The target is a polymerase nucleotidyl transferase domain-containing protein from Spirochaetota.

Target sequence: MDAFEKIRYNGIKIDKETITVIARKYGIKELSVFGSSIRDDFNENSDIDFLVVFDSSKEISLFDLLEIEQYFEDKLGRRVDLVEADGLVNPIRKKEILNTKMVLYVA

Starting nanobody (VHH) binder, numbered sequentially along the chain: QVQLVESGGGLVRTGGSLRLSCAASGSISGFSYMKWYRQAPGLQREWIATIFSIDFVEYASSVEGRFTGSRENEETVYLYLNNLEPEDTAVYYCEVRDRLLNVSYWGQGTQVTVSS

Here is the predicted structure of the unmutated complex.
């Protein structure tokens, strides 16, 4: 079951074209889902967790991250938590996320 | 409590231009963003543009290249309608999305009529 099929099972509907629009604007190299978004305990109170990797040539501000979250919240109709992979400093948490994530988009 | 007022609609000839404005009053968060829709008689409301809070504006394919959205400030956005055609005749609505409160506010609309 691919990432799109898995999150659709939880009622999360998004297509690759929608991701491509914002990925081109901000230089997103990879976008993945993790956490409750891909588990059976996902519910109406759950945020959608995205893990993002940007092109190393791009300078991404905190305001850029907020606008990307706003874009996905608009498309998905619920809260989104956008986590930057380079911002994961706890090695145990980082390993868990990287081992369990499901990739939606690669540039 | 937020009130939205659209303005700038009117009657123009084919090929003409208009500037619509949407002004919000009341308390909205600094992370609000604004959307433009239109509704022609007998049709469903059609999304036209989203003016996100920072730097991104997204357009429906039906208006891309002819319409331009811009933000003046946290409370006011514009929609520039260029090269208007009779098919653009509709009531134009603004929606403001308050991200922190997870609510939407709607205006009452402004009529745009494009004659041959």
């Amino acid at each position: 079951m691919d990432a799109f099929e898995k999150i659709r099972y939880n009622g999360i509907k998004i297509d690759k074209e929608t991701i491509t629009v914002i990925a081109r604007k901000y230089g997103i190299k990879e976008l993945s889902v993790f956490g409750s978004s891909i588990r059976d305990d996902f519910n109406e109170n759950s945020d959608i967790d995205f893990l993002v990797v940007f092109d190393s040539s791009k300078e991404i501000s905190l305001f850029d991250l907020l606008e990307i979250e706003q874009y996905f919240e608009d498309k998905l109709g619920r809260r989104v938590d956008l986590v930057e992979a380079d911002g994961l400093v706890n090695p145990i948490r980082k390993k868990e996320i990287l081992n369990t994530k499901m990739v939606l988009y690669v540039a | 409590q937020v009130q939205l007022v659209e303005s700038g609609g009117g009657l123009v000839r084919t090929g003409g231009s208009l500037r619509l404005s949407c002004a919000a009053s009341g308390s909205i968060s600094g992370f609000s963003y604004m959307k433009w829709y239109r509704q022609a008689p007998g049709l469903q409301r059609e999304w036209i543009a989203t003016i996100f809070s920072i730097d991104f504006v997204e357009y429906a394919s039906s208006v891309e290249g002819r319409f331009t959205g811009s933000r003046e400030n946290e409370e006011t956005v514009y929609l520039y309608l260029n090269n208007l055609e009779p098919e653009d005749t509709a009531v134009y609505y603004c929606e403001v999305r308050d991200r922190l409160l997870n609510v939407s506010y709607w205006g009452q609309g402004t009529q745009v009529t494009v004659s041959s």

All structures are predicted, and every statement about binding rests on scoring their interfaces rather than on measurement.

## Design 1: Positions 32, 33 and 53

Ser32Leu+Tyr33Phe+Ser53Asp in the binder produces far looser predicted binding than the reference (the best design so far, initially the starting nanobody). Ser32 only grazes the target, but Tyr33 in CDR1 hydrogen-bonds to target Asp74, and Ser53 in CDR2 to target Gln70. The variant has no reliable pose. Losing a hydroxyl and adding a carboxylate beside an acidic helix may both contribute, and the edits are dropped.

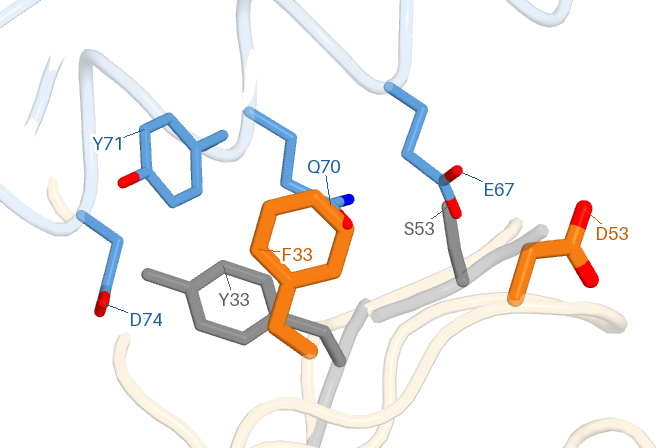
Tyr33Phe and Ser53Asp on the reference pose near target Glu67, Gln70, Tyr71 and Asp74, with old side chains gray, new ones orange and target residues blue. Dashes in these pictures mark polar contacts in a single prediction; the discussion ignores those that don't recur across predictions.

## Design 2: Positions 33, 50 and 99

Applied to the reference, Tyr33Gly+Thr50Lys+Arg99Tyr is predicted to disfavor binding strongly. Glycine removes the ring resting on target Gln70 and Asp74, while tyrosine lacks the charge with which Arg99, in CDR3, pairs with target Glu69 and Glu73. Thr50 makes only glancing contact with target Asp74. No convincing complex emerges, and the reference stands.

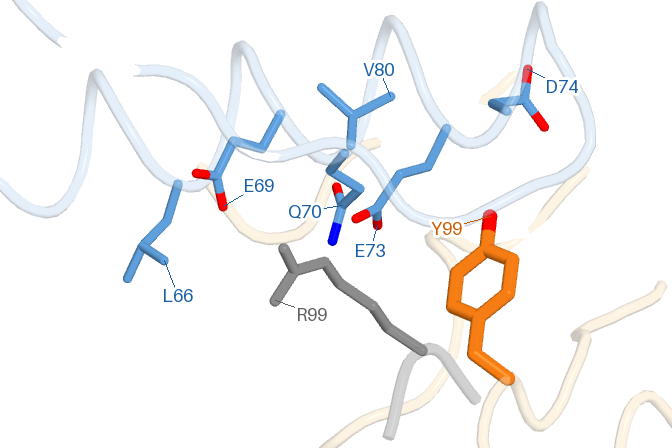
Arg99Tyr laid onto the reference pose, near target Leu66, Glu69, Gln70 and Glu73.

## Design 3: Positions 33, 54 and 56

The Tyr33Val+Ile54Lys+Phe56Val variant, modelled with the target, is seemingly a much weaker binder and is discarded. In the reference, Phe56 lies against target Val21, Ile22, Lys25, Glu67 and Tyr71, and Ile54 against target Phe63 and Glu67. Trading two aromatic rings for valines and an isoleucine for lysine probably leaves too little nonpolar contact, although the variant's pose is too uncertain to confirm this.

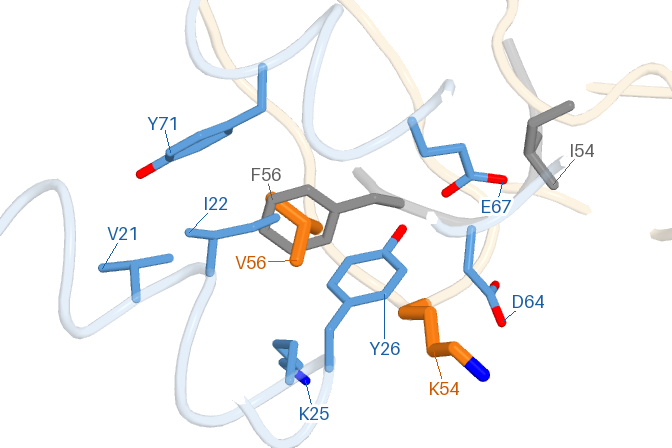
Phe56Val and Ile54Lys near target Val21, Ile22, Lys25, Asp64, Glu67 and Tyr71.

## Design 4: Positions 33, 54 and 99

The Tyr33Asn+Ile54Lys+Arg99Val variant's affinity is estimated to be lower than that of the reference. Lys54 retains the isoleucine's packing and adds a salt bridge to target Asp64. However, Asn33 hardly reaches target Gln70 and Asp74, and Val99 gives up the glutamate salt bridges to lie against target Arg78 and Arg79. Binder Leu100 gains contact with target Arg79, while binder Ser53 loses its backbone hydrogen bond to target Gln70. The losses apparently outweigh the gains, and the edits are not kept.

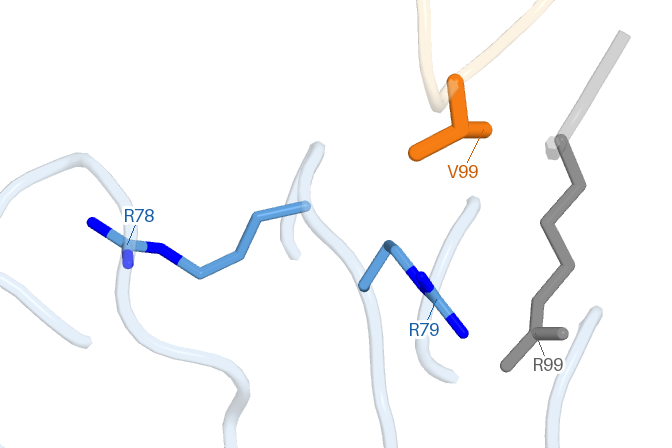
Arg99Val near target Arg78 and Arg79, with the reference binder laid onto the new pose.

## Design 5: Position 34

One would expect the Met34Phe variant to bind more weakly than the reference, which is retained. Neither side chain at this CDR1 position contacts the target consistently, yet the backbone hydrogen bond from binder Phe56 to target Glu67 disappears. Position 34 usually faces the nanobody core, so a bulkier ring may disturb the binding loops indirectly.

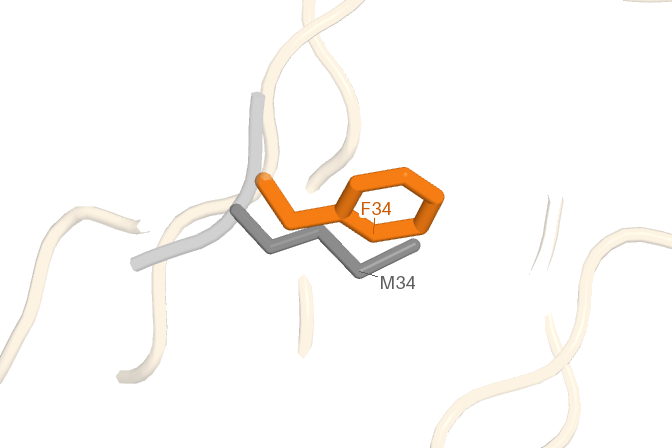
Met34Phe, with no target residue close enough to be drawn.

## Design 6: Positions 33, 54 and 57

Predicted binding by the Tyr33Phe+Ile54Arg+Val57Ile variant trails that of the reference. Phe33 still packs against target Gln70 but loses target Asp74. Arg54 finds no lasting partner, and position 57 has none before or after. Binder Ser53 exchanges its hydrogen bonds to target Gln70 for one to target Glu67, which in turn loses its bond to the backbone of binder Asp55. CDR2 thus seems less firmly anchored, and the design is set aside.

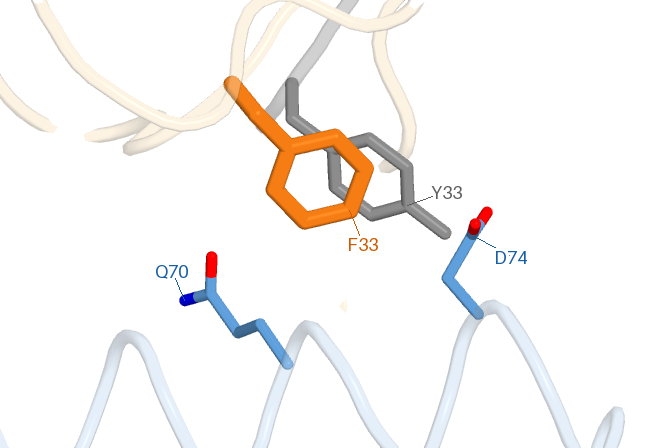
Tyr33Phe beside target Gln70 and Asp74.

## Design 7: Position 99

Arg99Pro in the binder produces much looser predicted binding and is not adopted. Proline cannot form the salt bridges to target Glu69 and Glu73, and it also restricts the CDR3 backbone. Either effect could explain why the complex can no longer be modelled reliably. In this reference, the arginine appears valuable despite lying near the like-charged target Arg79.

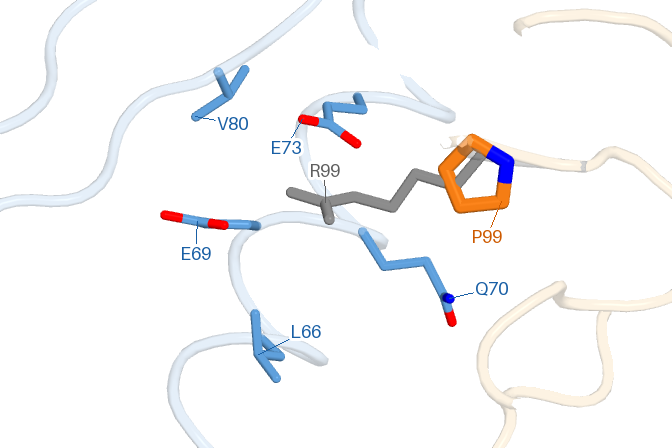
Arg99Pro laid onto the reference pose, near target Leu66, Glu69, Gln70 and Glu73.

## Design 8: Positions 31, 33 and 99

Applied to the reference, Phe31Tyr+Tyr33Gln+Arg99Lys sharply disfavors computed binding. The edits add a hydroxyl to the ring that packs on target Leu66, remove the ring over target Gln70, and shorten the basic residue facing target Glu69 and Glu73. Preserving that charge is not sufficient in this combination, which has no dependable pose and is rejected.

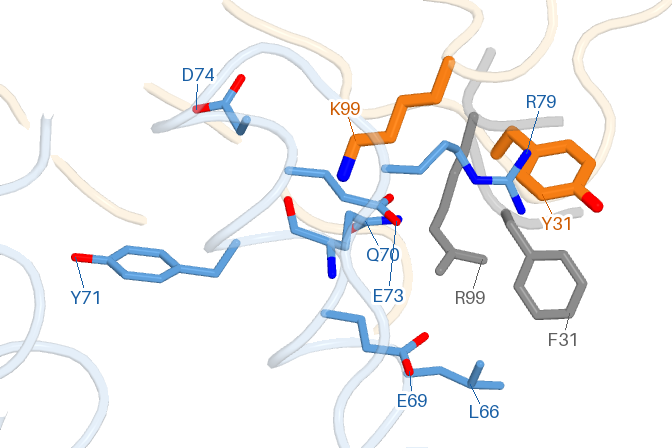
Arg99Lys and Phe31Tyr laid onto the reference pose, near target Leu66, Glu69, Gln70 and Glu73.

## Design 9: Positions 50, 55 and 58

In the model, the Thr50His+Asp55Trp+Glu58Trp variant is seemingly a far weaker binder, so the reference remains. Asp55 and Glu58 form salt bridges with target Lys25 and Lys75, respectively. Tryptophans abolish this pairing and, with the histidine replacing Thr50 near target Asp74, add considerable bulk to CDR2. Lost attraction or crowding could account for the uncertain placement of the binder.

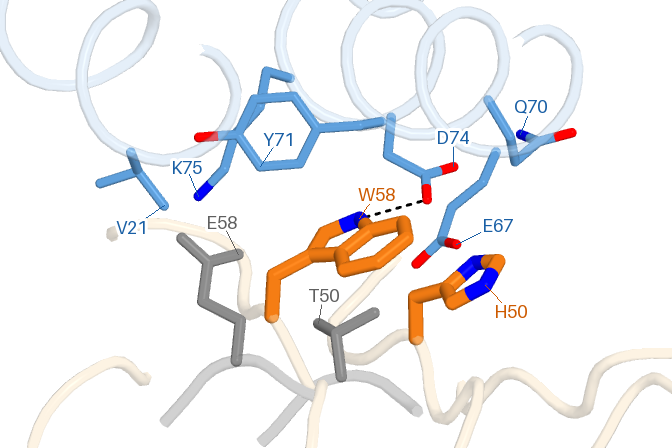
Glu58Trp and Thr50His near target Gln70, Tyr71, Asp74 and Lys75.

## Design 10: Position 55

The Asp55Gly variant's affinity is estimated to be far below that of the reference, and the aspartate stays. It pairs with target Lys25, while its backbone hydrogen-bonds to target Glu67. Glycine removes the charge and makes the turn more flexible, either of which may explain why this edit alone leaves the binding mode unresolved.

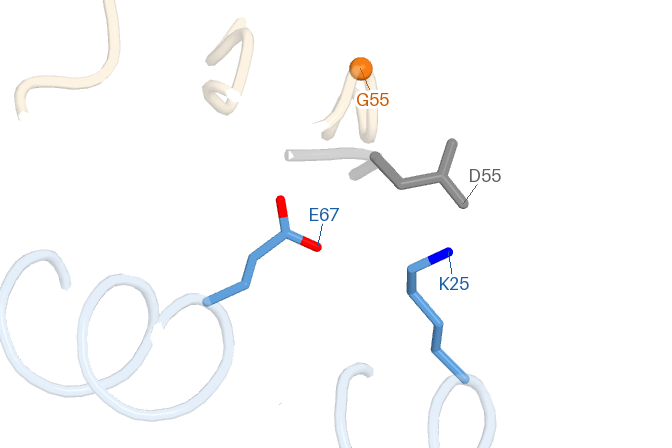
Asp55Gly laid onto the reference pose, near target Lys25 and Glu67.

## Design 11: Positions 52, 53 and 54

One would expect the Phe52Asp+Ser53His+Ile54Thr variant to bind much more weakly than the reference. Phe52 spreads across target Glu67, Gln70, Tyr71 and Asp74, so aspartate both removes a broad contact and puts negative charge among acidic residues. The Ser53 hydroxyl and part of the nonpolar surface of Ile54 go as well. No credible pose results, and the edits are abandoned.

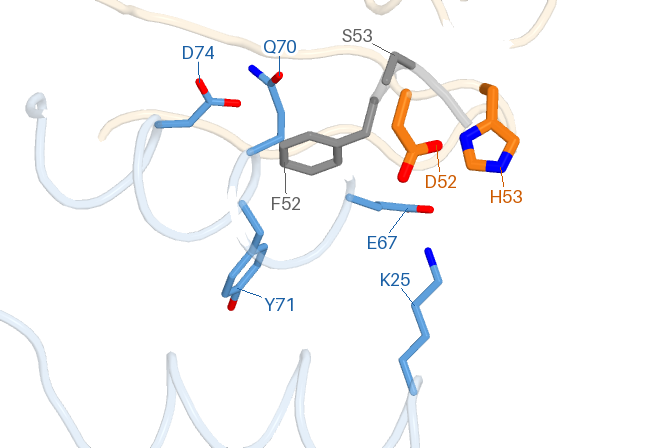
Phe52Asp and Ser53His near target Glu67, Gln70, Tyr71 and Asp74.

## Design 12: Positions 31, 33 and 97

Predicted binding by the Phe31Ile+Tyr33Phe+Arg97Tyr variant surpasses that of the reference, and it becomes the new reference. Ile31 gives up a backbone hydrogen bond to target Gln70 but packs against target Phe63 as well as Leu66, a nonpolar patch suited to an aliphatic side chain. Phe33 leaves target Asp74 and lies on target Glu67 and Gln70. In CDR3, where Arg97 had no regular partner, Tyr97 packs on target Gln70 and hydrogen-bonds to target Arg79.

The binder appears to reseat itself. Its framework Trp47 and its Thr50 now engage target Asp74, and its Glu58 meets target Tyr71, while its Ser53 releases target Gln70 and its Ile54 releases target Phe63. The gain belongs to the edits as a set.

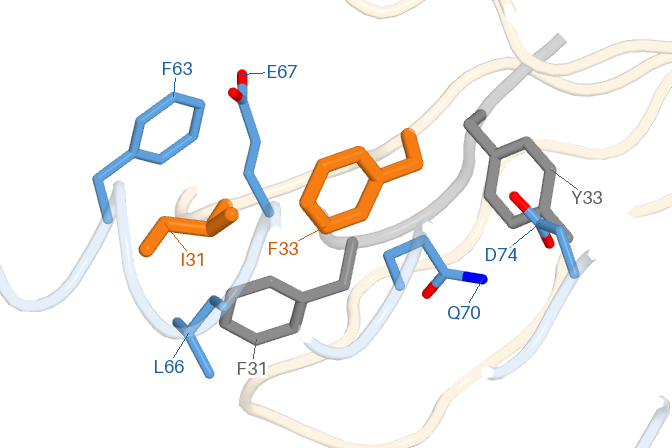
Tyr33Phe and Phe31Ile near target Phe63, Leu66, Glu67, Gln70 and Asp74.

## Design 13: Positions 52, 54 and 58

Phe52Gly+Ile54Leu+Glu58Lys in the binder produces far looser predicted binding and is not retained. Ile54 now has no persistent contact to lose, and Lys58 would replace an acid near target Asp74, though it would also sit beside target Lys75. Removing the Phe52 ring from target Glu67, Gln70 and Tyr71 is a plausible cause of the ill-defined pose, but that edit is not tested alone.

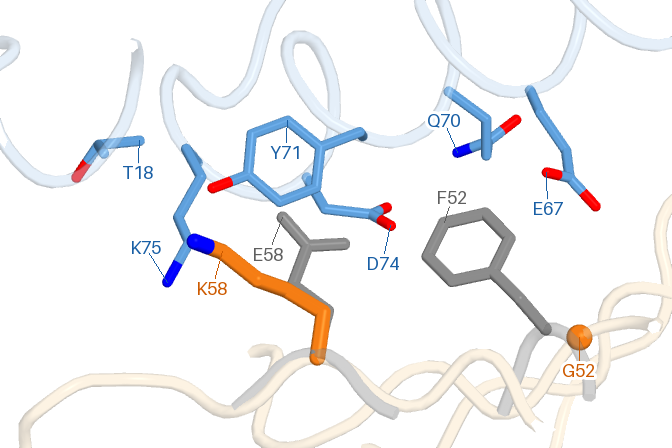
Glu58Lys and Phe52Gly laid onto the reference pose, near target Glu67, Tyr71, Asp74 and Lys75.

## Design 14: Position 33

Applied to the reference, Phe33Tyr is predicted to disfavor binding heavily, so phenylalanine stays. Restoring the hydroxyl to the ring packed on target Glu67 and Gln70 is enough to make the pose unreliable. Since tyrosine hydrogen-bonds to target Asp74 in the starting design, the preference seems to depend on context: the reseated interface may have no room or partner for that group.

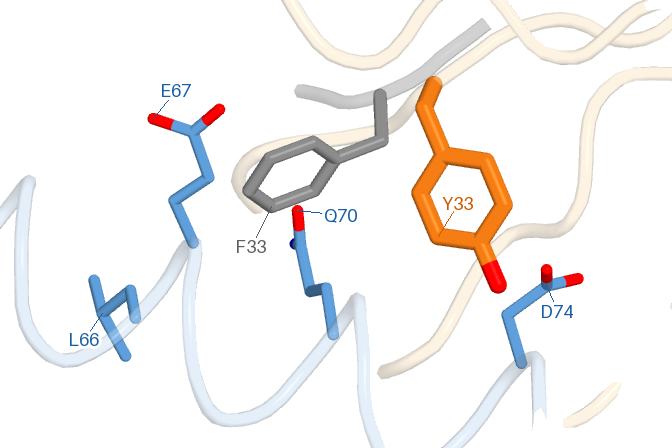
Phe33Tyr near target Leu66, Glu67, Gln70 and Asp74.

## Design 15: Position 28

The Ile28Leu variant, modelled in complex, is seemingly little different from the reference as a binder. Neither isomer at this CDR1 position makes sustained contact with the target, consistent with a neutral exchange. Ile28 is kept.

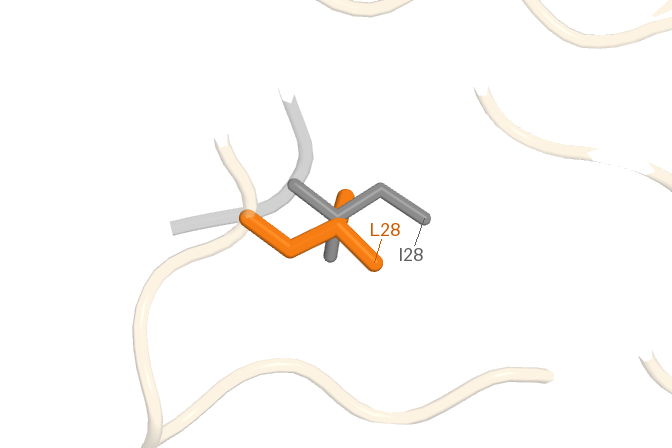
Ile28Leu, with no target residue near enough to be shown.

## Design 16: Positions 31, 97 and 101

The Ile31Phe+Tyr97Phe+Leu101Arg variant's affinity is estimated to be much lower than that of the reference, which stands. Phenylalanine enlarges the side chain fitted against target Phe63 and Leu66, and Phe97 cannot hydrogen-bond to target Arg79. Leu101 lies outside the stable interface. Without a trustworthy structure, the individual effects cannot be separated.

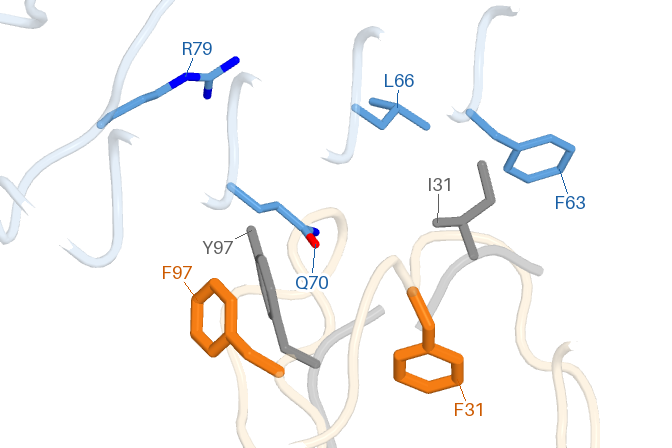
Ile31Phe and Tyr97Phe near target Phe63, Leu66, Gln70 and Arg79.

## Design 17: Positions 56, 58 and 99

One would expect the Phe56Glu+Glu58Phe+Arg99Glu variant to bind far more weakly than the reference. Glu56 puts charge where a ring packed against target Ile22, Lys25 and Tyr71, and Glu99 would turn attraction to target Glu69 and Glu73 into repulsion. These changes could mask any benefit from Phe58 beside target Tyr71. The model settles on no clear arrangement, and the edits are discarded.

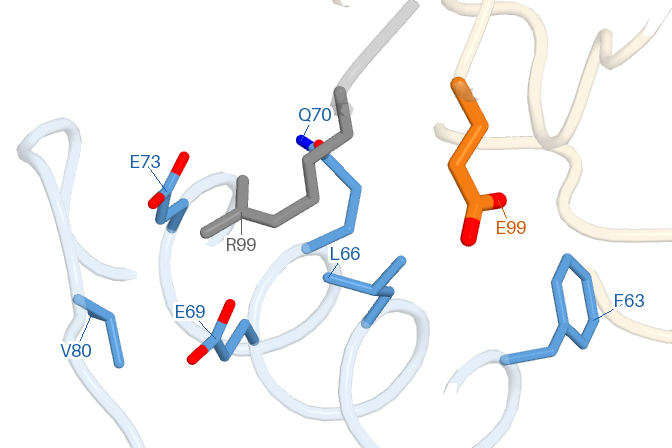
Arg99Glu laid onto the reference pose, near target Leu66, Glu69, Gln70 and Glu73.

## Design 18: Position 58

Predicted binding by the Glu58Ile variant greatly surpasses that of the reference, and the edit is carried forward. Although Glu58 begins as the salt-bridge partner of target Lys75, since design 12 it has packed against target Tyr71, Asp74 and Lys75, with its charge close to that of the aspartate. Isoleucine preserves the packing on target Tyr71 and Lys75 without this repulsion, which likely explains the gain. Binder Arg99 also no longer lies close to target Arg79.

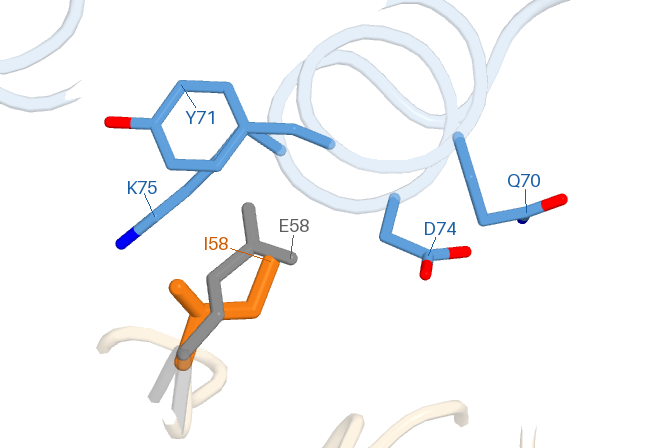
Glu58Ile near target Gln70, Tyr71, Asp74 and Lys75.

## Design 19: Positions 54, 58 and 99

Ile54Arg+Ile58Ser+Arg99Pro in the binder produces tighter predicted binding and is adopted. Where Ile54 made no regular contact, Arg54 packs on target Tyr26 and forms a salt bridge with target Asp64. Ser58 remains uncharged and keeps contact with target Tyr71, though not Lys75. Pro99 forfeits the glutamate salt bridges and a hydrogen bond to target Gln70 but stays on target Leu66, joined by binder Leu100. Binder Ser53 gains hydrogen bonds to target Glu67.

Ile54Arg and Arg99Pro appear in the less favorable designs 6 and 7, respectively, so their effects probably depend on the surrounding interface. No single edit can be credited here.

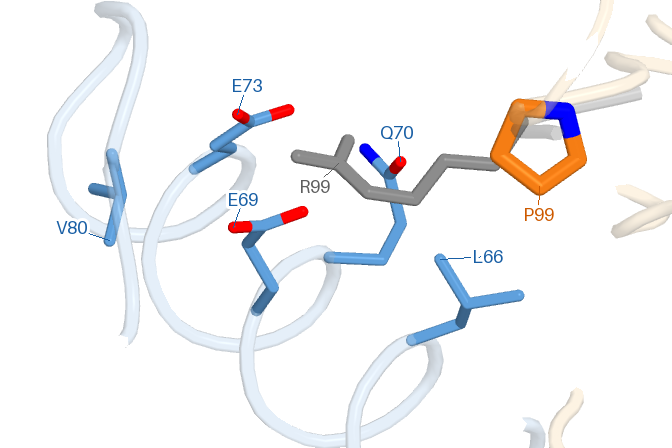
Arg99Pro near target Leu66, Glu69, Gln70 and Glu73.

## What the target wants from a binder

Design 19 is the best overall, with a confidently modelled interface and much stronger predicted binding than the start. It carries Phe31Ile+Tyr33Phe+Ile54Arg+Glu58Ser+Arg97Tyr+Arg99Pro.

Final sequence: QVQLVESGGGLVRTGGSLRLSCAASGSISGISFMKWYRQAPGLQREWIATIFSRDFVSYASSVEGRFTGSRENEETVYLYLNNLEPEDTAVYYCEVYDPLLNVSYWGQGTQVTVSS

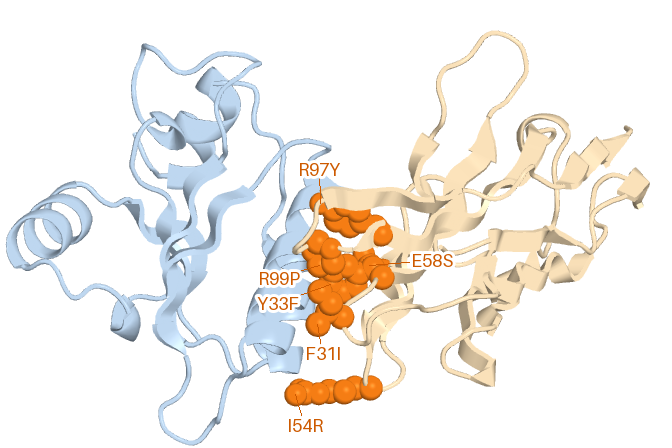
The final complex, with the target pale blue, the binder pale orange and side chains that differ from the start as orange spheres.

The predictions favor aromatic and aliphatic coverage of the target's helices. Binder Phe33, Phe52 and Tyr97 gather around target Gln70, and binder Phe56 covers target Val21, Ile22, Lys25 and Tyr71. Nonpolar Ile31, Pro99 and Leu100 on the binder meet target Phe63 or Leu66, and its Trp47 lies against target Asp74 and Lys75.

The target's acids are best met by positive charges or hydrogen-bond donors: binder Lys35 and Thr50 at target Asp74, binder Ser53 at target Glu67, and binder Arg54 at target Asp64. Binder position 58 is favored as an uncharged residue, isoleucine or serine, against target Tyr71.

In the final arrangement, the models argue against an acid at binder position 58 or tyrosine at 33. Designs that give up Phe52 or Phe56 all fare poorly in prediction, although always alongside other edits. Met34Phe and Asp55Gly are each unfavorable in the starting context, so both original residues are best retained.